Antibody binding to an SH3 domain-containing protein

The target is an SH3 domain-containing protein from Streptosporangiales.

Target sequence: MHVRRATMTGLLMALSLSGPLTAQTAMAARLYDFAAQGVIIWSEPRAGSIRNGLGYAGQGFQSDRVDRHAHYQCDHFATDQWHHGRNVTTGVVGWVPACNLADPD

Starting antibody Fv, numbered sequentially along each chain: VH: QITLKESGPTLVKPTQTLTLTCTFSGFSVDDDSMIFSWIRQPPGKALEWLASIYPKGAKTNNPSLKSRLTVTKDTSKNQVVLTMTNMDPVDTATYYCARVYDPSGTYLVVDIWGQGTLVTVSS VL: DIQMTQSPSSLSTSVGDRVTITCRASQDYNIQIAWYQQKPGKAPKLLIYATSNLQSGVASRFSGSGSGTDFTFTISSLQPEDVATYFCQQDLNGRLTFGQGTKLEIK

Predicted structure:
């Protein structure tokens, strides 16, 4: 579907209902790094799902989506933000809580 | 055959800095799958993981020990070095160098241990 | 993060008996368990990895099982050389945690 933001004629805005989340998800497709070593890449956005693989600092994690899901306990706080993506080095796909990702370099 | 051997002082005074060296042999220094860890065991107590160093030099420290730990790797000497600051009698333990690896891509296991070196912290 | 609690802390039994040691995780993070044997004055030796896989060169009387938070290590028929302390181990985000150990003795 094209969604012309400016030319949505007739009926308003059903196409933009997911706009901020859709735009945020599309804009979240960027490269991160793993914030620690041996970071679990989960099959579902919750701790205790299947461990699809591990990530290590320097391998890179290409995020394609960020959504709110189960709370994950970080060292000093909890987060409900989860990134779906791929370990660039190993090819493993899955979910990583935001506190286990860092800006590259 | 891969071997690991710890060396360093066996007696340290409180507040001093401990430096332990692990010398490894029987494998290529360029093996990028090798993770080395320091693990200690106080007399009669559980094993405690201290720190790990990864093939490209990244490190993970046990957060309960904060910044007391430094781990470095010298590939030209086939050595991994642990430095632990501000030693206290509660740090008396056998210190092990260990190889950790990821056999399937989903978890870490210790498959090779050094023989250990007892470090006593006493006045 | 995850605490590993072993039961029992010590066990005294007879040659030929079946030995069962349990390890419980404080939370279910879908972990895999390794089991180690440590004889007095010696470094630990890996027996079981990935919960149930026997390490090469380890006797077949040793086995492991479990999932979630509850894991079991079994010696099917205790031998005199099995006198040791046994530890479980898990990892989460690069951090290793060991159980406190089970000291096994022969009556």

All structures and binding outcomes here are computed predictions, not measurements.

1. Problem: Is the heavy T106Y/light R95Y candidate predicted to bind worse than the starting design? Solution: Yes, worse. Heavy Thr106 rests against target Arg51, whereas tyrosine lies on target Asn52 and Gly53. Light Tyr95 cannot keep arginine's salt bridge to target Asp75, though light Leu92 gains contact with target Ile40. Losing the charge pair is a plausible cost, but either replacement could be responsible. The starting design remains the parent sequence.

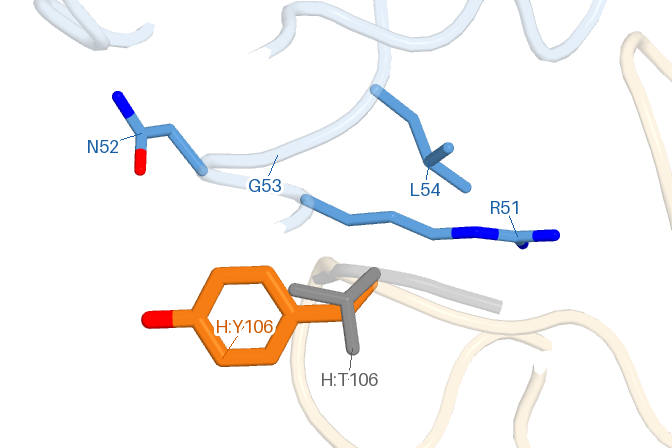
Heavy T106Y is shown with the old side chain gray, the new one orange, and target Arg51, Asn52, Gly53 and Leu54 blue. Only one of the repeated predictions is pictured each time, with dashes for its possible hydrogen bonds; the description keeps to bonds found in a majority of the models.

2. Problem: Does heavy D102P hurt predicted binding? Solution: Yes, it hurts. Heavy Asp102 only grazes target Leu54 and Tyr56, and proline makes no lasting contact. Nearby, heavy Gly105 loses its backbone hydrogen bond to target Leu54, suggesting that proline's rigid ring reshapes CDR-H3. Aspartate stays.

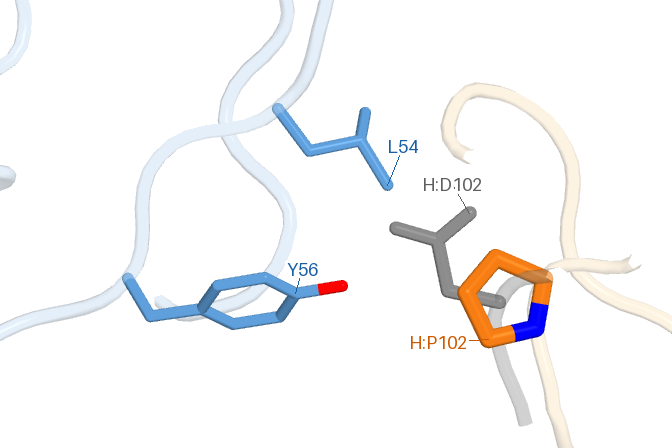
Heavy D102P appears beside target Leu54 and Tyr56.

3. Problem: Suppose heavy Y54D is swapped in. Is that an upgrade for predicted binding? Solution: Yes, an upgrade. In CDR-H2, tyrosine lies against target Gln37 and Tyr56, while aspartate touches Gln37 and hydrogen bonds to it. Heavy Ala58 leaves target Gln37, but heavy Thr60 bonds to that residue's backbone. Target Tyr56 gains packing from heavy Ile35 and a hydrogen bond from heavy Asp102. The smaller, polar side chain may let neighboring loops settle closer. Heavy Y54D enters the parent sequence.

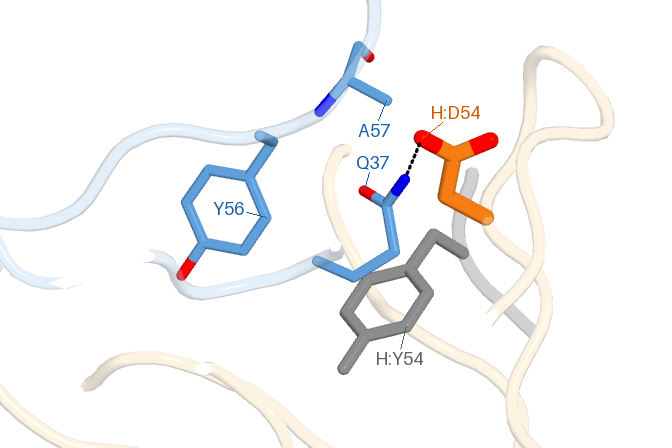
Heavy Y54D is shown with target Gln37, Tyr56 and Ala57.

4. Problem: What is the predicted binding consequence of heavy L108Y, in brief? Solution: A steep decline. Heavy Leu108 in CDR-H3 makes a hydrophobic contact with target Leu54. With tyrosine, the antibody has no reliable placement on the target, so the idea that the larger ring crowds this spot remains a guess. Leucine is retained.

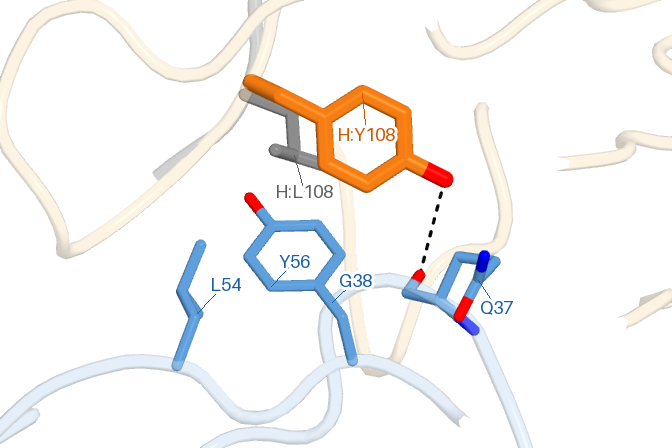
Heavy L108Y appears with target Gln37, Gly38, Leu54 and Tyr56.

5. Problem: Does heavy D102E/light D28E affect how the antibody binds? Solution: It seems to: predicted binding weakens greatly. In the parent sequence, heavy Asp102 touches target Leu54 and hydrogen bonds to Tyr56, while light Asp28 merely brushes target Gly48. The candidate yields no dependable bound structure. Both replacements keep the charge and add a methylene group, which points to length or shape, though neither is tested alone. Both are dropped.

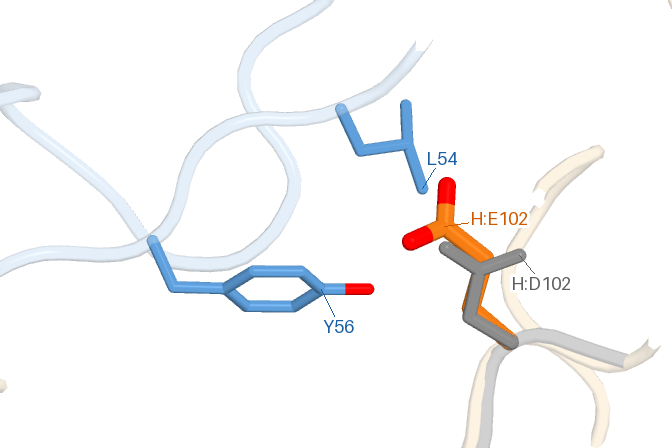
Heavy D102E is shown near target Leu54 and Tyr56, with the candidate laid onto the earlier design's pose.

6. Problem: Is the heavy T60H candidate predicted to bind worse than the parent sequence? Solution: No, they're comparable. This CDR-H2 position trades a hydrogen bond to the backbone of target Gln37 for packing against target Ala36, and light Leu92 picks up target Trp42. The gains may offset the loss. Threonine stays.

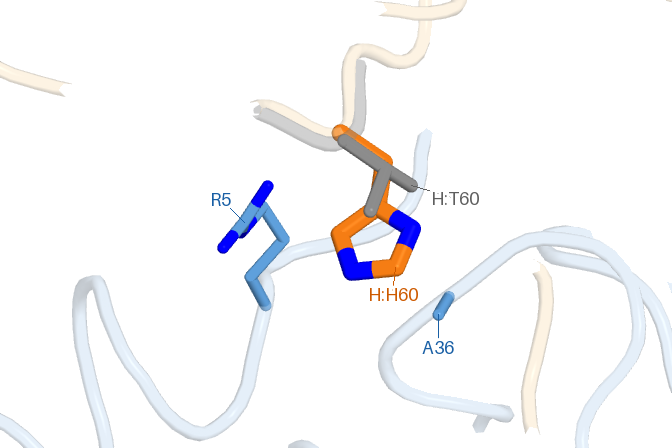
Heavy T60H is shown near target Arg5 and Ala36, with the old binder laid onto the new pose.

7. Problem: Does light G94T hurt predicted binding? Solution: Yes, severely. Light Gly94 in CDR-L3 pairs its backbone with those of target Gln37 and Gly38. Threonine gives up these hydrogen bonds and leans on target Ala36 and Val39. Light Asp91 and Asn93 also lose hydrogen bonds to target Arg51 and Ile40, respectively, although heavy Thr106 and light Leu92 gain contacts. A branched side chain probably disrupts the close approach that glycine allows. The candidate is set aside.

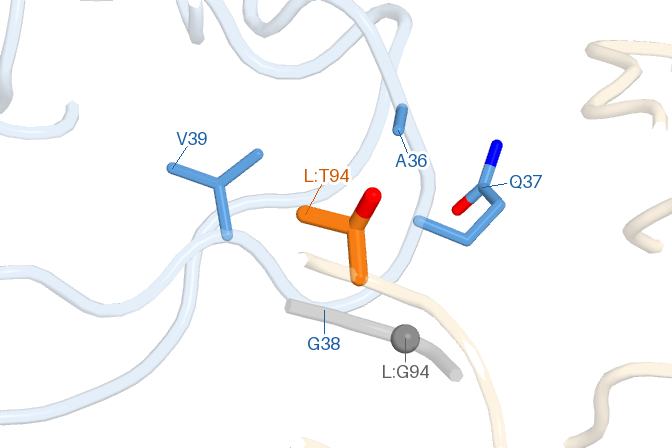
Light G94T appears with target Ala36, Gln37, Gly38 and Val39.

8. Problem: Suppose heavy Y107R is introduced. Is that an upgrade for predicted binding? Solution: No, a large downgrade. Heavy Tyr107 in CDR-H3 only skims target Arg51 and Leu54, and the arginine candidate cannot be placed with confidence, so contacts explain little. Repulsion from target Arg51 is one possibility, and loss of a ring that supports the loop is another. Tyrosine is kept.

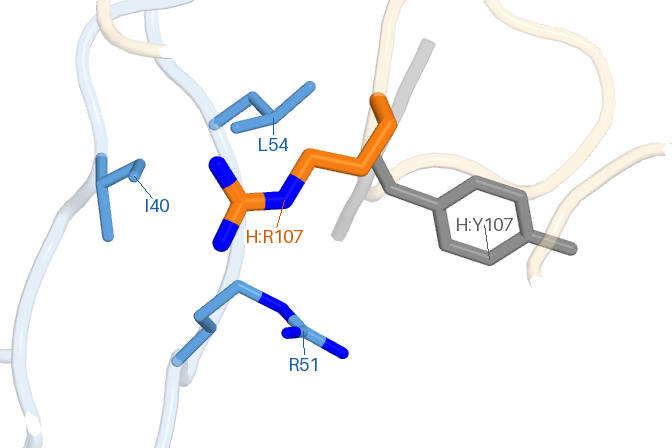
Heavy Y107R is shown with target Ile40, Arg51 and Leu54.

9. Problem: What is the predicted binding consequence of light Y29H? Solution: None. Tyrosine and histidine both rest against target Ala47 from this CDR-L1 position, so either flat ring appears sufficient to cover that small side chain. The parent sequence is unchanged.

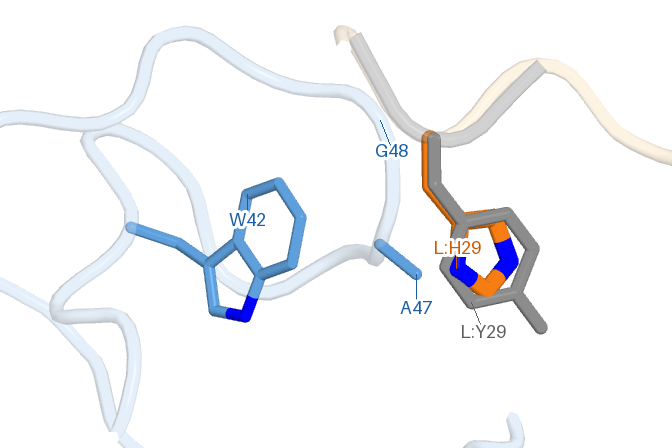
Light Y29H appears beside target Trp42, Ala47 and Gly48.

10. Problem: Does heavy I35R affect predicted binding? Solution: It doesn't appear to. Heavy Ile35 in CDR-H1 sits against target Tyr56. Arginine keeps that contact and also reaches target Gln37, its long hydrocarbon stem perhaps standing in for isoleucine. The replacement is not carried forward.

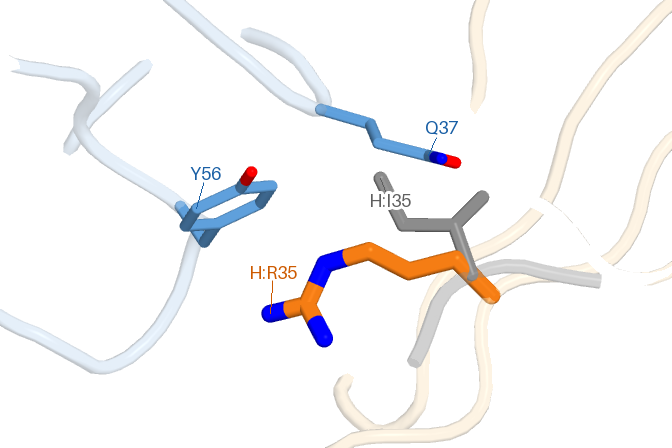
Heavy I35R is shown with target Gln37 and Tyr56.

11. Problem: Is the light Y29F/N30G candidate expected to bind worse than the parent sequence? Solution: Yes, worse. Light Phe29 preserves the contact with target Ala47. Light Gly30 keeps a backbone hydrogen bond to target Arg51, but lacks asparagine's packing and hydrogen bonds at target Gly48 and Ser49. That loss is the likelier cause, though the paired replacements leave it unproven. Neither is kept.

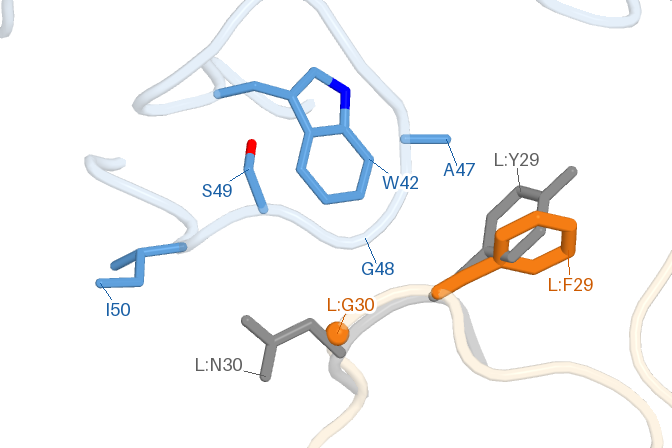
Light Y29F/N30G appears with target Trp42, Ala47, Gly48, Ser49 and Ile50.

12. Problem: Does heavy I35F/D54F hurt binding? Solution: No, predicted binding is essentially unchanged. Heavy Phe35 meets target Tyr56 as isoleucine does. Heavy Phe54 covers target Gln37 and Tyr56, while the hydrogen bonds from heavy Asp54 and Thr60 to target Gln37 disappear. Aromatic packing may compensate, so aspartate does not seem to be the only workable choice. The parent sequence stands.

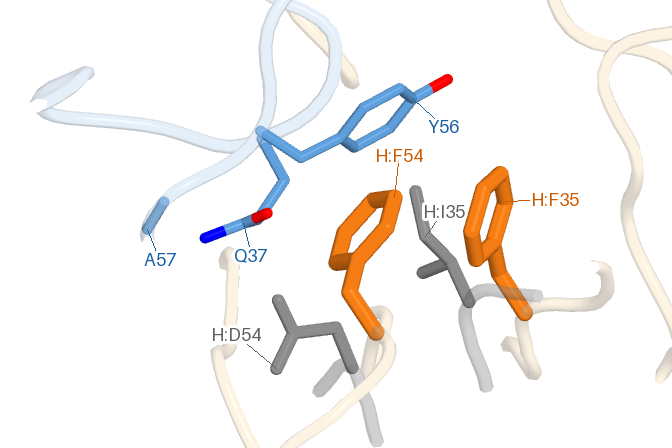
Heavy I35F/D54F is shown with target Gln37, Tyr56 and Ala57.

13. Problem: Suppose heavy D32S/light L92F is swapped in. Is that an upgrade for predicted binding? Solution: Yes, an upgrade. Light Leu92 in CDR-L3 contacts target Ile40, and the broader phenylalanine spans both Ile40 and Trp42. Target Arg51 exchanges a hydrogen bond with light Asn30 for one with heavy Thr106, and light Gly94 loses its bond to target Gln37. Heavy position 32 makes no consistent contact before or after. Fuller hydrophobic coverage is a reasonable explanation, but the replacements are not separated. Both join the parent sequence.

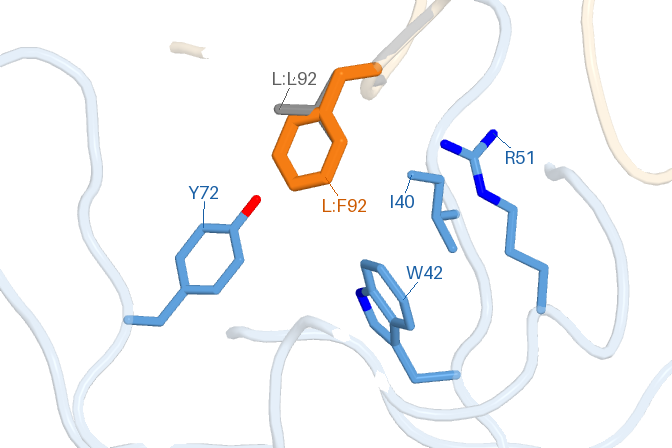
Light L92F appears with target Ile40, Trp42, Arg51 and Tyr72.

14. Problem: Briefly, what is the predicted binding consequence of light N93Y? Solution: A sharp decline. Light Asn93 in CDR-L3 hydrogen bonds to target Tyr72 and the backbone of target Ile40. Tyrosine loses both bonds and instead lies against target Ala36, Val39 and Asn100. The site seems to need a short polar group, for which a bulky ring is a poor substitute. The replacement is dropped.

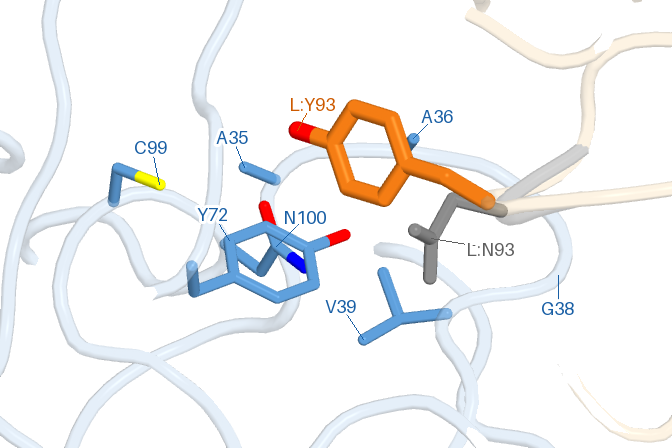
Light N93Y is shown among target residues including Ala36, Val39, Tyr72 and Asn100.

15. Problem: Does light N93D affect how the antibody binds? Solution: It seems to: predicted binding improves. Aspartate, close to asparagine in size, keeps the hydrogen bonds to target Ile40 and Tyr72 and adds one to target Asn100. Light Phe92 now also reaches target Tyr72. A compact carboxylate, accepting hydrogen bonds at both oxygens, probably suits this cluster of donors. Light N93D enters the parent sequence.

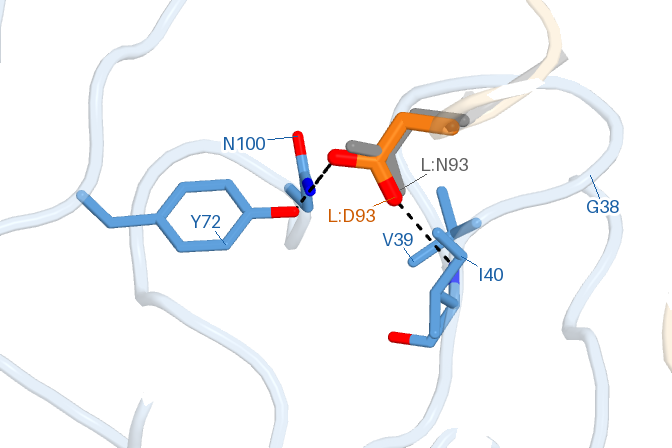
Light N93D appears with target Gly38, Val39, Ile40, Tyr72 and Asn100.

16. Problem: Is the light F92L/R95T candidate predicted to bind worse than the parent sequence? Solution: Yes, worse. Leucine hardly reaches target Ile40, Trp42 and Tyr72, which light Phe92 covers, and threonine forfeits the salt bridge from light Arg95 to target Asp75. Heavy Thr106 also loses its hydrogen bond to target Arg51, while light Asn30 regains one. Thinner packing and the missing charge pair may both contribute. Neither replacement is kept.

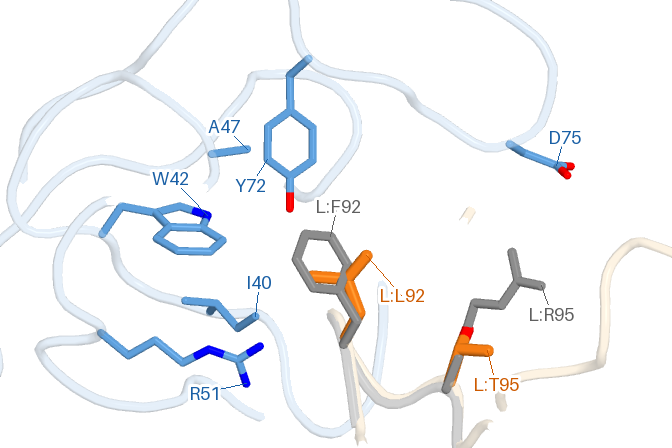
Light F92L/R95T is shown with target residues including Ile40, Trp42, Tyr72 and Asp75.

17. Problem: Does heavy T106F hurt binding? Solution: No, predicted binding is about the same. Phenylalanine keeps this CDR-H3 position's packing and backbone hydrogen bond with target Arg51 and extends to target Asn52 and Gly53. Heavy Asp102 loses contact with target Leu54, and heavy Lys66 replaces light Arg95 as the salt-bridge partner of target Asp75. These shifts appear to balance out. Threonine stays.

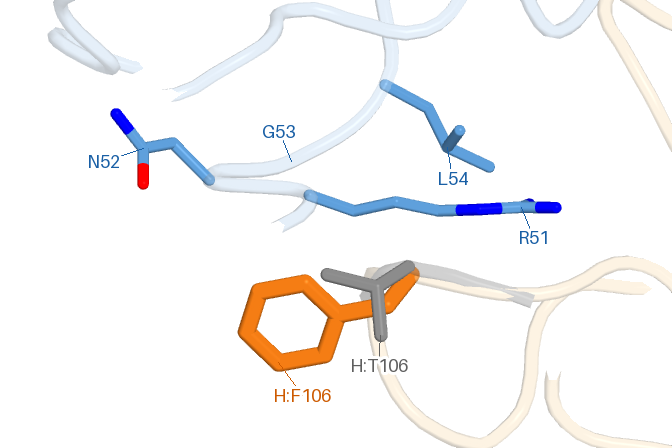
Heavy T106F appears with target Arg51, Asn52, Gly53 and Leu54.

The best design overall is candidate 15, carrying heavy D32S/Y54D and light L92F/N93D. It is predicted to bind far better than the starting design, with a confidently modelled interface.

Final sequence: VH: QITLKESGPTLVKPTQTLTLTCTFSGFSVDDSSMIFSWIRQPPGKALEWLASIDPKGAKTNNPSLKSRLTVTKDTSKNQVVLTMTNMDPVDTATYYCARVYDPSGTYLVVDIWGQGTLVTVSS VL: DIQMTQSPSSLSTSVGDRVTITCRASQDYNIQIAWYQQKPGKAPKLLIYATSNLQSGVASRFSGSGSGTDFTFTISSLQPEDVATYFCQQDFDGRLTFGQGTKLEIK

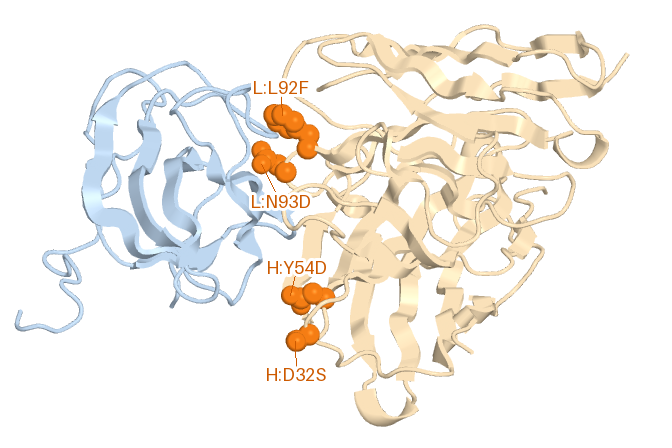
The whole final complex is shown with the target pale blue, the binder pale orange, and side chains that differ from the start as orange spheres.

The predictions favor a closely fitted CDR-L3. Light Asp91 pairs with target Arg51, an aromatic ring at light 92 covers target Ile40, Trp42 and Tyr72, and a short acceptor at light 93, preferably aspartate, bonds to target Ile40, Tyr72 and Asn100. Light Gly94 allows backbone pairing with target Gly38. Target Asp75 seems to want a positive partner such as light Arg95, and the target's Gly48 and Ser49 a polar one such as light Asn30, although neither binder position is changed alone.

On the heavy chain, they favor aspartate over tyrosine at 54 beside target Gln37, with heavy Asp102 and Leu108 meeting the target's Leu54 and Tyr56 patch and heavy Tyr107 beside target Arg51. Heavy 35, 60 and 106 and light 29 each tolerate an alternative without predicted gain. The replacements to avoid are tyrosine at light 93 or heavy 108, threonine at light 94, arginine at heavy 107, and proline or possibly glutamate at heavy 102.